Student: The target is a Brevibacillus response regulator with a CheY-like receiver domain and a winged-helix DNA-binding domain, possibly just one domain of it: MNSTVDNMKISLGEDCYLDIEQEVIVKDGMERALSRTMFKVLRYLAEKMGEERTPTELIRRGWGKNSTIQKDALYVVIKRIRERLEDDPSKPQCLVSNYGKGYVLYPRKKKKALSK

The starting antibody Fv, numbered sequentially along each chain, is: VH: DVQLQESGPSLVKPSQTLSLTCSVTGDSITDHGWSWIRKFPGNRLEYMGYVGYDGKAGYNPSLKSRISITRDTSKNQYYLDLNSVTTEDTATYYCANGSLKYWGQGTLVTVSA VL: DIVLTQSPATLSVTPGNSVSLSCRASQSVGMAFHWYQQKSHESPRLLIKAALLRESGIPSRFSGSGSGTDFTLSINSVETEDFGMYFCQQSYGPIYTFGGGTKLEIK

In silico complex, binder last:
């Protein structure tokens, strides 16, 4: 990929990346659509992978500086991102929440493939 | 950049309360998490707990009945109180941000009669 | 409690040689795993975050690998400034834990 195309993709770990132009997750070669809000939140997390982001920060990125949006709306967005990103959304390994500290995005690590 | 500085007594008597202050400069403590860590003689590190972005705290279960972590956003400071100390609480105490990227310099606290 | 077991406890090395430090978690921590260096009379310094990601300003001779329960810090061509203590840390739960440390010393 040339440098211009490289700026259009953010790695999310093994066989997983965020396509900035198309606003999709590409995971194991399959595109997974993101809403505009999901894309904004995920992009912000991915730009500083490994760093904690608070609910307030994520709400501002997803919905703008308007403070009327409640955390419940963020929790729905996080759940929907996990459904597209995680190998098991009920046991998140990439988009992890730590109560009181915020959310962190970790790189995806594939489990070893079993021999056929 | 964020800077953290511990302050407080270097000597505390057994059964008393150890009280430390972390002063934060370079950023507001509001909407972030903040931690206390200690290092015992022999180089063992222990995560003591945190005060979260909402002002609520979480504590290491080994310290739960004795520890309090609070903050004062108007002073840009957060605090450690450790009750009923013994000589086993002698350690270097560090404040740090939530992700443990930025650390204070550490302050040695000796618990001795 | 997630126990992190570091090995070896002490590692003696001649500058210029390469080393690997090991840390094993008592349960999976995914990629919520970090490496620190602490030199005498200094605070811990973050080297590697999220198992793999070198922190800004950390020399490229430091690298991390692993996931889940088994993690490795590699130092290619050790320099004299690299001697000191190395700690692993997990952030999977809200109450973090540290490994017991590996002392890297001159042979």
């Amino acid at each position: 990929m040339n440098s211009t195309v490289d700026n259009m993709k953010i790695s999310l770990g093994e066989d997983c990346y965020l396509d900035i132009e198309q606003e999709v997750i590409v995971k194991d070669g399959m595109e997974r659509a993101l809403s505009r809000t999901m894309f904004k939140v995920l992009r912000y997390l991915a730009e500083k992978m490994g760093e904690e982001r608070t609910p307030t920060e994520l709400i501002r990125r997803g919905w703008g500086k308007n403070s009327t949006i409640q955390k419940d709306a963020l929790y729905v967005v996080i759940k929907r991102i996990r459904e597209r990103l995680e190998d098991d959304p009920s046991k998140p390994q990439c988009l992890v929440s730590n109560y009181g500290k915020g959310y962190v995005l970790y790189p995806r690590k594939k489990k070893k493939a079993l021999s056929k | 950049d964020v800077q953290l500085q511990e302050s407080g007594p270097s000597l505390v008597k057994p059964s008393q309360t150890l009280s430390l202050t972390c002063s934060v400069t370079g950023d507001s403590i509001t909407d972030h998490g903040w931690s206390w860590i200690r290092k015992f003689p022999g180089n063992r590190l222990e995560y003591m707990g945190y005060v979260g972005y909402d002002g609520k705290a979480g504590y290491n279960p080994s310290l739960k009945s004795r520890i309090s972590i609070t903050r004062d956003t108007s002073k840009n400071q957060y605090y450690l109180d450790l009750n009923s100390v013994t000589t086993e609480d002698t350690a270097t105490y560090y404040c740090a941000n939530g992700s443990l990227k930025y650390w204070g310099q550490g302050t040695l606290v000796t618990v001795s009669a | 409690d997630i126990v992190l077991t570091q090995s070896p406890a002490t590692l003696s090395v001649t500058p210029g040689n390469s080393v690997s430090l090991s840390c094993r978690a008592s349960q999976s921590v995914g990629m919520a795993f970090h490496w620190y260096q602490q030199k005498s009379h200094e605070s811990p310094r973050l080297l590697i975050k999220a198992a793999l990601l070198r922190e800004s300003g950390i020399p490229s001779r430091f690298s991390g690998s692993g996931s889940g329960t088994d993690f490795t810090l590699s130092i290619n061509s050790v320099e004299t400034e690299d001697f000191g203590m190395y700690f692993c840390q997990q952030s999977y739960g809200p109450i973090y834990t540290f490994g017991g440390g590996t002392k890297l010393e001159i042979k």

Tutor: All structures and binding effects here are computed, not measured.

Student: What do heavy-chain D31Q and Y53F do?

Tutor: D31 grazes target T54 and T56, while Y53 rests against T54, P55, G100 and K101. The variant ranks worse, so the start remains the parent. Q31 hydrogen-bonds to T56, but F53 leaves T54 and other contacts with target K101 weaken, perhaps outweighing that gain.

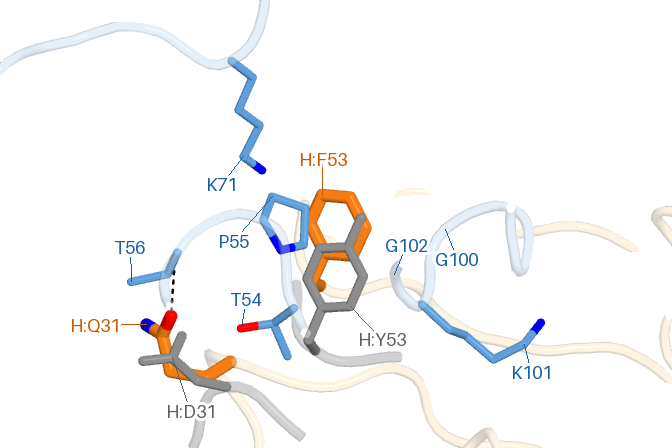
Heavy-chain D31Q and Y53F near target T54, T56 and K101, with old side chains gray, new ones orange and target residues blue. Here and below, any dashes link polar atoms that lie close in one sampled model; only those that persist from model to model count as bonds in the text.

Student: And heavy-chain G98S with light-chain M31V?

Tutor: G98 skims target E52 and K101; M31 lies against Y106, P107 and K109. The ranking is essentially unchanged, and the parent stays. Serine bonds to E52 while the shorter valine loses P107, so the effects may cancel.

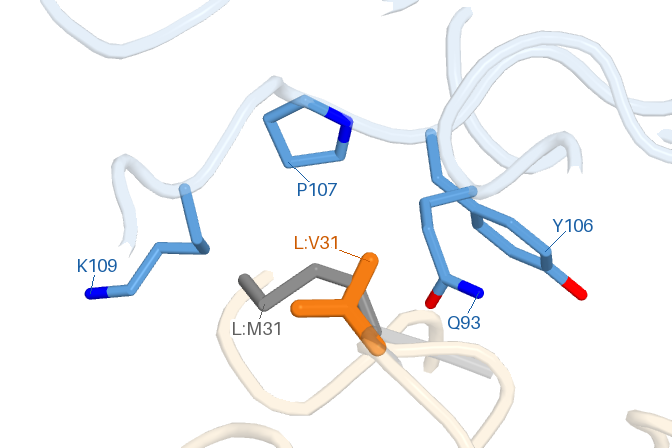
Light-chain M31V beside target Y106, P107 and K109.

Student: What about heavy-chain W34G and light-chain L52I?

Tutor: Neither original residue steadily contacts the target. This variant ranks better and becomes the parent. I52 and neighboring light-chain L53 now meet target P107, plausibly improving nonpolar packing. G34 makes no lasting contact, so any contribution is probably indirect.

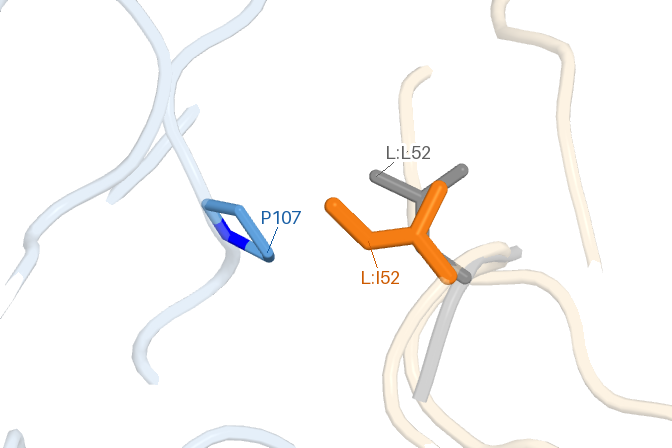
Light-chain L52I beside target P107.

Student: Suppose we add heavy-chain S35R and light-chain A32S.

Tutor: S35 brushes target K101, and A32 sits against Y106. The pair is computed to be strongly unfavorable and is dropped. No reliable binding arrangement emerges, so I can only suspect that a bulky positive arginine is unwelcome near that lysine.

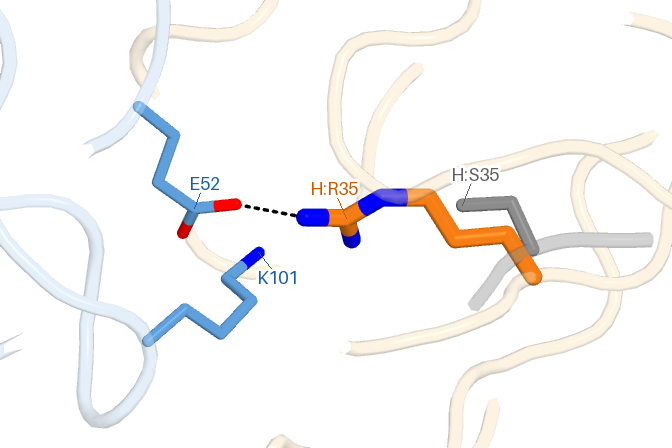
Heavy-chain S35R with target E52 and K101.

Student: What if light-chain A32S accompanies heavy-chain G98Q instead?

Tutor: A32 contacts target Y106, with G98 just reaching E52 and K101. The parent holds, as this ranks worse. S32 keeps Y106 and Q98 meets K101, but heavy-chain Y47 and light-chain Y96 lose hydrogen bonds to the target. Glutamine may crowd them.

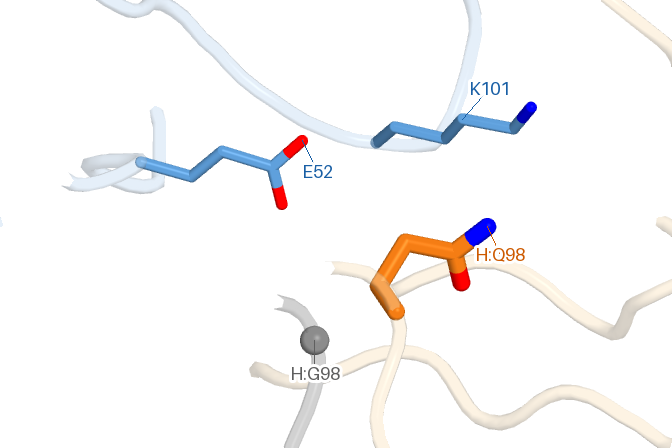
Heavy-chain G98Q near target E52 and K101.

Student: How do light-chain L53F and G93P fare?

Tutor: L53 touches target M49 and P107; G93 grazes N98. They are predicted to destabilize the complex greatly and are discarded. F53 loses M49, P93 meets target V96, and the salt bridge from heavy-chain K101 to target E51 disappears. The ring or the stiffer loop may shift the antibody.

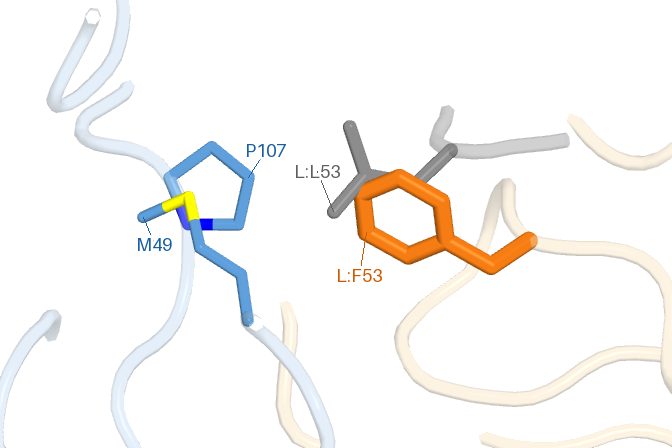
Light-chain L53F beside target M49 and P107.

Student: And heavy-chain D54S with S99A?

Tutor: D54 skims target G100, while S99 hydrogen-bonds to the E52 backbone. This ranks far worse, leaving the parent in place. S54 has no steady contact, and alanine touches E52 without a hydroxyl to bond with. The same E51 salt bridge goes, suggesting wider disruption of the polar contacts.

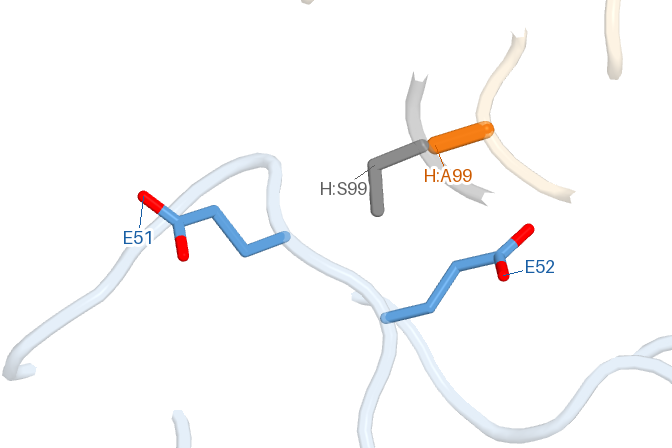
Heavy-chain S99A near target E51 and E52.

Student: What happens with heavy-chain G52N and light-chain P94E?

Tutor: G52 brushes target G100, and the backbone of P94 bonds to K101. Together they are predicted to stabilize the complex, giving a new parent. N52 lies against K101, while E94 keeps the backbone bond and adds Y99. Heavy-chain H32 and Y53 also gain bonds to target E57 and K71. The broader contact plausibly offsets losses at G100 and K101.

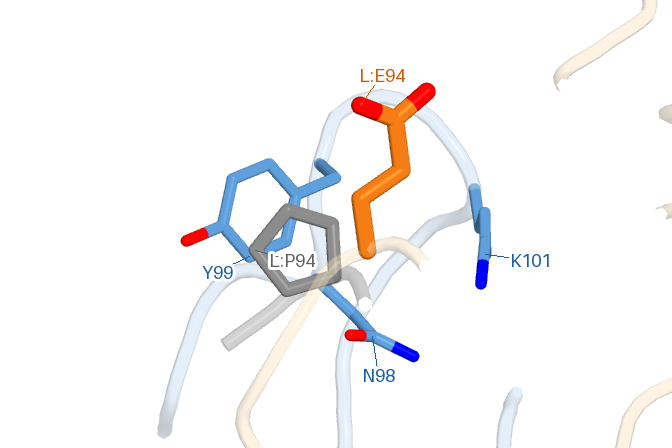
Light-chain P94E near target N98, Y99 and K101.

Student: What about heavy-chain D31Y and N52G?

Tutor: D31 now holds target T54 and T56 and forms a salt bridge with R60; N52 contacts K101. The combination is computed to be unfavorable and is set aside. Tyrosine bonds to R60 but lacks the complementary charge, and glycine gives up K101. The recent bonds to E57 and K71 vanish too, so several losses may contribute.

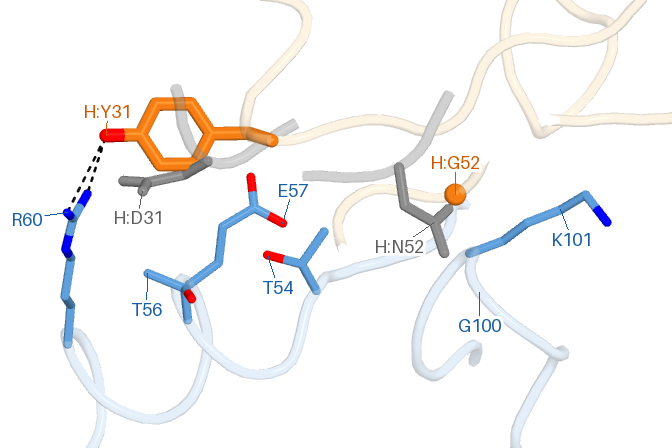
Heavy-chain D31Y and N52G near target R60, G100 and K101.

Student: And heavy-chain D31N with light-chain I52W?

Tutor: D31 pairs with target R60, and I52 rests on P107. The variant ranks worse, so both stay. Tryptophan adds target E14 and K109, but neutral N31 loses R60, and heavy-chain H32 leaves E57. Again, the acidic charge seems useful.

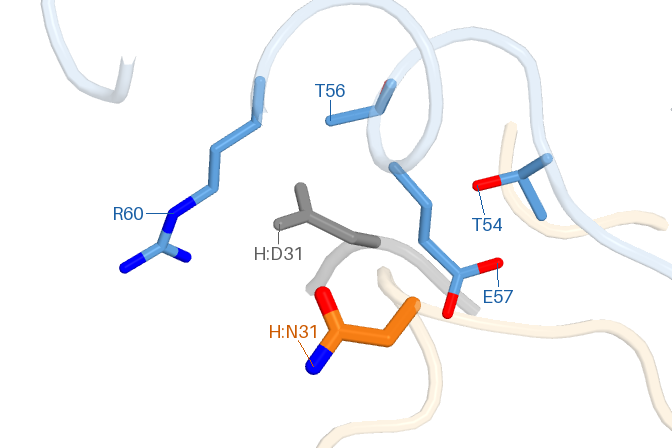
Heavy-chain D31N near target T56, E57 and R60.

Student: How does heavy-chain G98S do alongside light-chain G30N?

Tutor: G98 only grazes target E52, and G30 has no steady partner. This pairing is computed to be favorable and becomes the parent. S98 donates a hydrogen bond to E52, while N30 brushes Q93. That bond is a plausible reason, though G98S gave no net gain with its earlier partner.

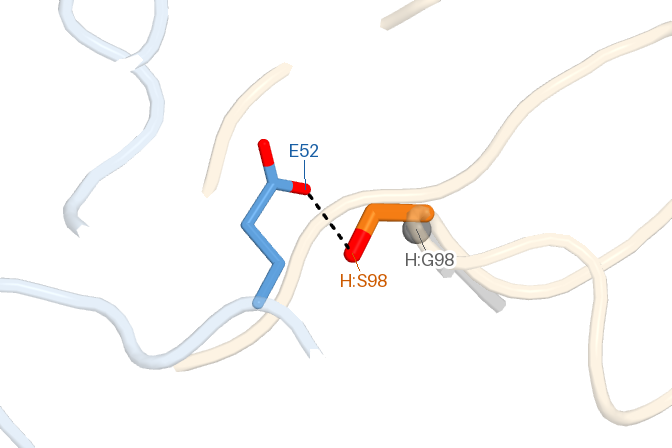
Heavy-chain G98S beside target E52.

Student: What do light-chain G93R and E94G do?

Tutor: G93 skims target N98 and Y99; E94 contacts Y99 and bonds to K101 through its backbone. They rank worse and are not kept. Arginine adds little, and glycine preserves the bond but loses Y99, suggesting the glutamate side chain contributes.

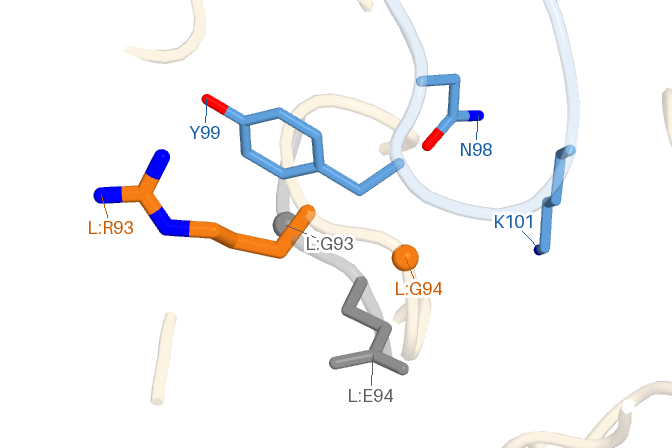
Light-chain G93R and E94G near target N98, Y99 and K101.

Student: And heavy-chain Y50S with light-chain Y92N?

Tutor: Y50 lies against target K101, and Y92 brushes Y99. Replacing both is predicted to destabilize the complex, so the tyrosines remain. The smaller residues largely lose those contacts. An aromatic face probably suits the lysine's long side chain.

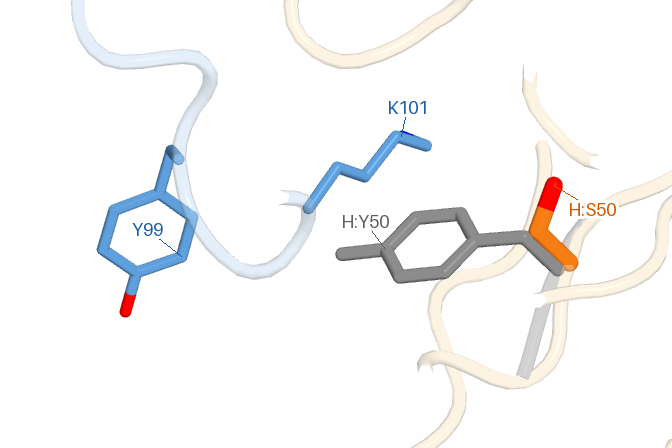
Heavy-chain Y50S near target Y99 and K101.

Student: What about heavy-chain Y53P and light-chain A32S?

Tutor: Y53 covers target T54 and P55 and bonds to K71; A32 touches Y106. The variant ranks far below the parent and is dropped. Although S32 gains a bond to Y106, proline keeps only T54. Losing the ring and constraining the loop may both matter, but serine cannot be cleared.

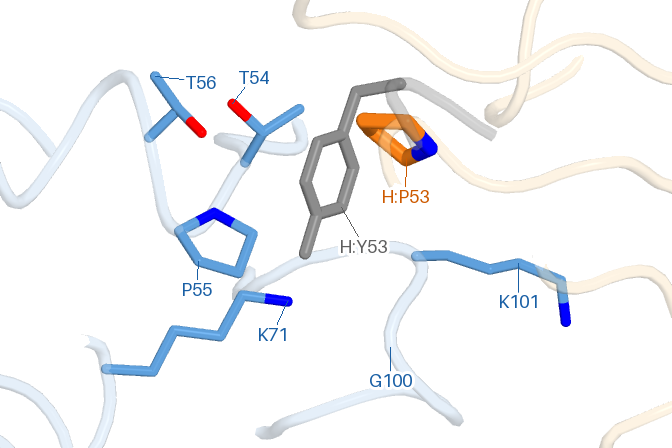
Heavy-chain Y53P near target T54, P55 and K71.

Student: Suppose we make heavy-chain Y50D and S98P.

Tutor: Y50 contacts target K101, and S98 bonds to E52. The result is computed to be unfavorable, and the parent stands. D50 forms a salt bridge with K101, but proline loses the E52 bond and light-chain E94 loses its K101 bond. The charge pair apparently cannot compensate.

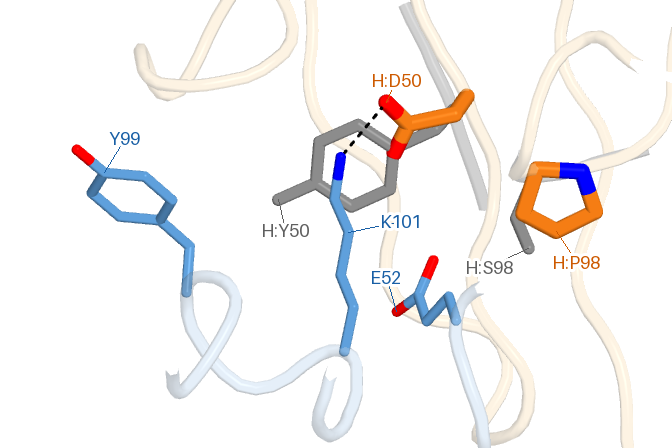
Heavy-chain Y50D and S98P near target E52 and K101.

Student: And heavy-chain S98N with light-chain M31R?

Tutor: S98 bonds to target E52, while M31 covers Y106 and P107. This ranks worse and goes no further. Arginine bonds to the Q93 and P107 backbones, but heavy-chain N98 and S99 both lose their bonds to E52. Serine may fit this spot better than a larger amide.

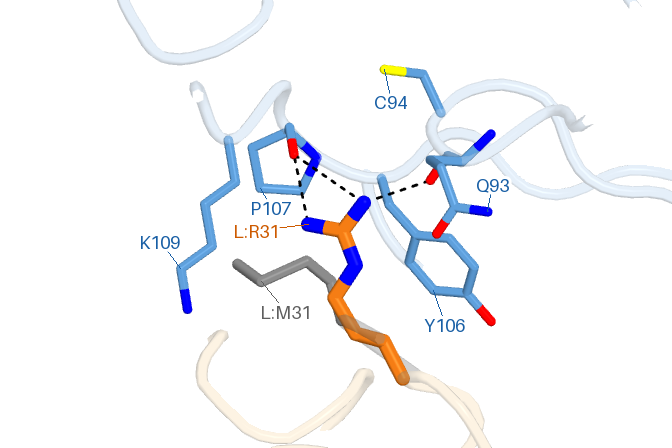
Light-chain M31R near target Q93, Y106 and P107.

Student: How about heavy-chain S99R and light-chain S91H?

Tutor: S99 bonds to the target's E52 backbone, and S91 to Y106. The pair is predicted to destabilize the complex severely and is discarded. Histidine keeps the Y106 bond; arginine meets E52 and V104 without a salt bridge. Crowding or an unpaired charge could be responsible.

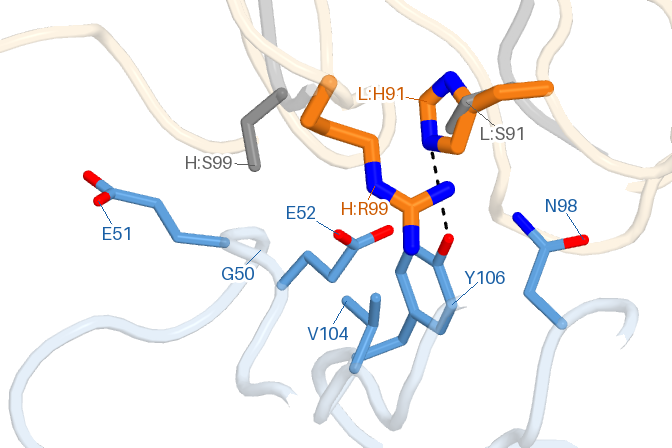
Heavy-chain S99R and light-chain S91H near target E52, V104 and Y106.

Student: And heavy-chain Y53F with S99L?

Tutor: Y53 touches target T54 and P55 and bonds to K71; S99 bonds to the E52 backbone. They rank about level with the parent, which stays. Both bonds go, but F53 adds K101 and G102, and L99 lies against E51 and E52. Packing may replace the bonds, so neither hydroxyl looks indispensable.

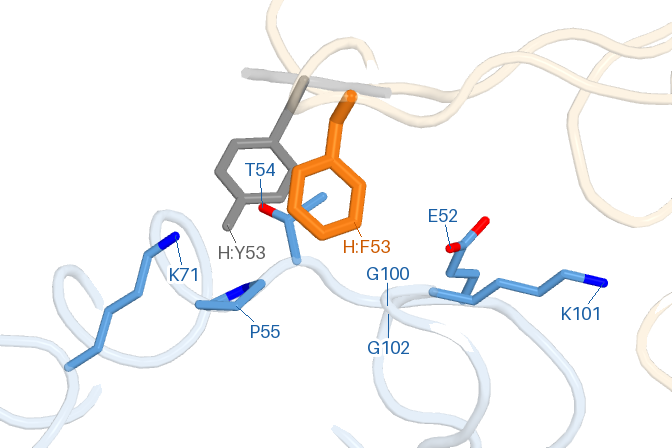
Heavy-chain Y53F near target T54, P55, K71 and K101.

Student: Which design is best overall?

Tutor: The one carrying heavy-chain W34G, G52N and G98S with light-chain G30N, L52I and P94E. It ranks far better than the start, with a confidently predicted interface: VH: DVQLQESGPSLVKPSQTLSLTCSVTGDSITDHGGSWIRKFPGNRLEYMGYVNYDGKAGYNPSLKSRISITRDTSKNQYYLDLNSVTTEDTATYYCANSSLKYWGQGTLVTVSA VL: DIVLTQSPATLSVTPGNSVSLSCRASQSVNMAFHWYQQKSHESPRLLIKAAILRESGIPSRFSGSGSGTDFTLSINSVETEDFGMYFCQQSYGEIYTFGGGTKLEIK

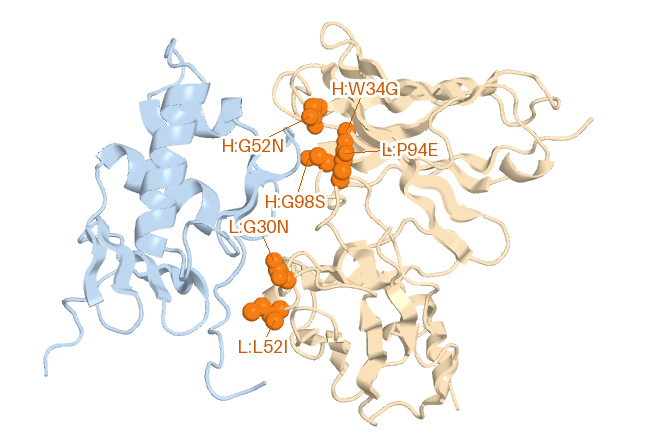
The final complex, with the target pale blue, the binder pale orange and changed side chains as orange spheres.

Student: What does this target want from a binder?

Tutor: The predictions favor surrounding target K101 with an aromatic ring at heavy-chain 50, asparagine at heavy-chain 52, and hydrogen bonds from light-chain E94 and Y96. They favor aspartate at heavy-chain 31 for target R60, and an aromatic residue at heavy-chain 53 over T54 and P55.

Target E51 pairs with heavy-chain K101 and light-chain K49, while E52 suits serines at heavy-chain 98 and 99, though leucine at 99 can be tolerated. The target's M49, Y106 and P107 suit nonpolar light-chain M31, A32, A50, I52 and L53, with S91 bonding to Y106.

The predictions argue against arginine at heavy-chain 35 or 99, proline at heavy-chain 53 or 98 or light-chain 93, serine at light-chain 32, and removing the charge at heavy-chain 31. Since mutations always came in pairs, each individual preference remains an inference.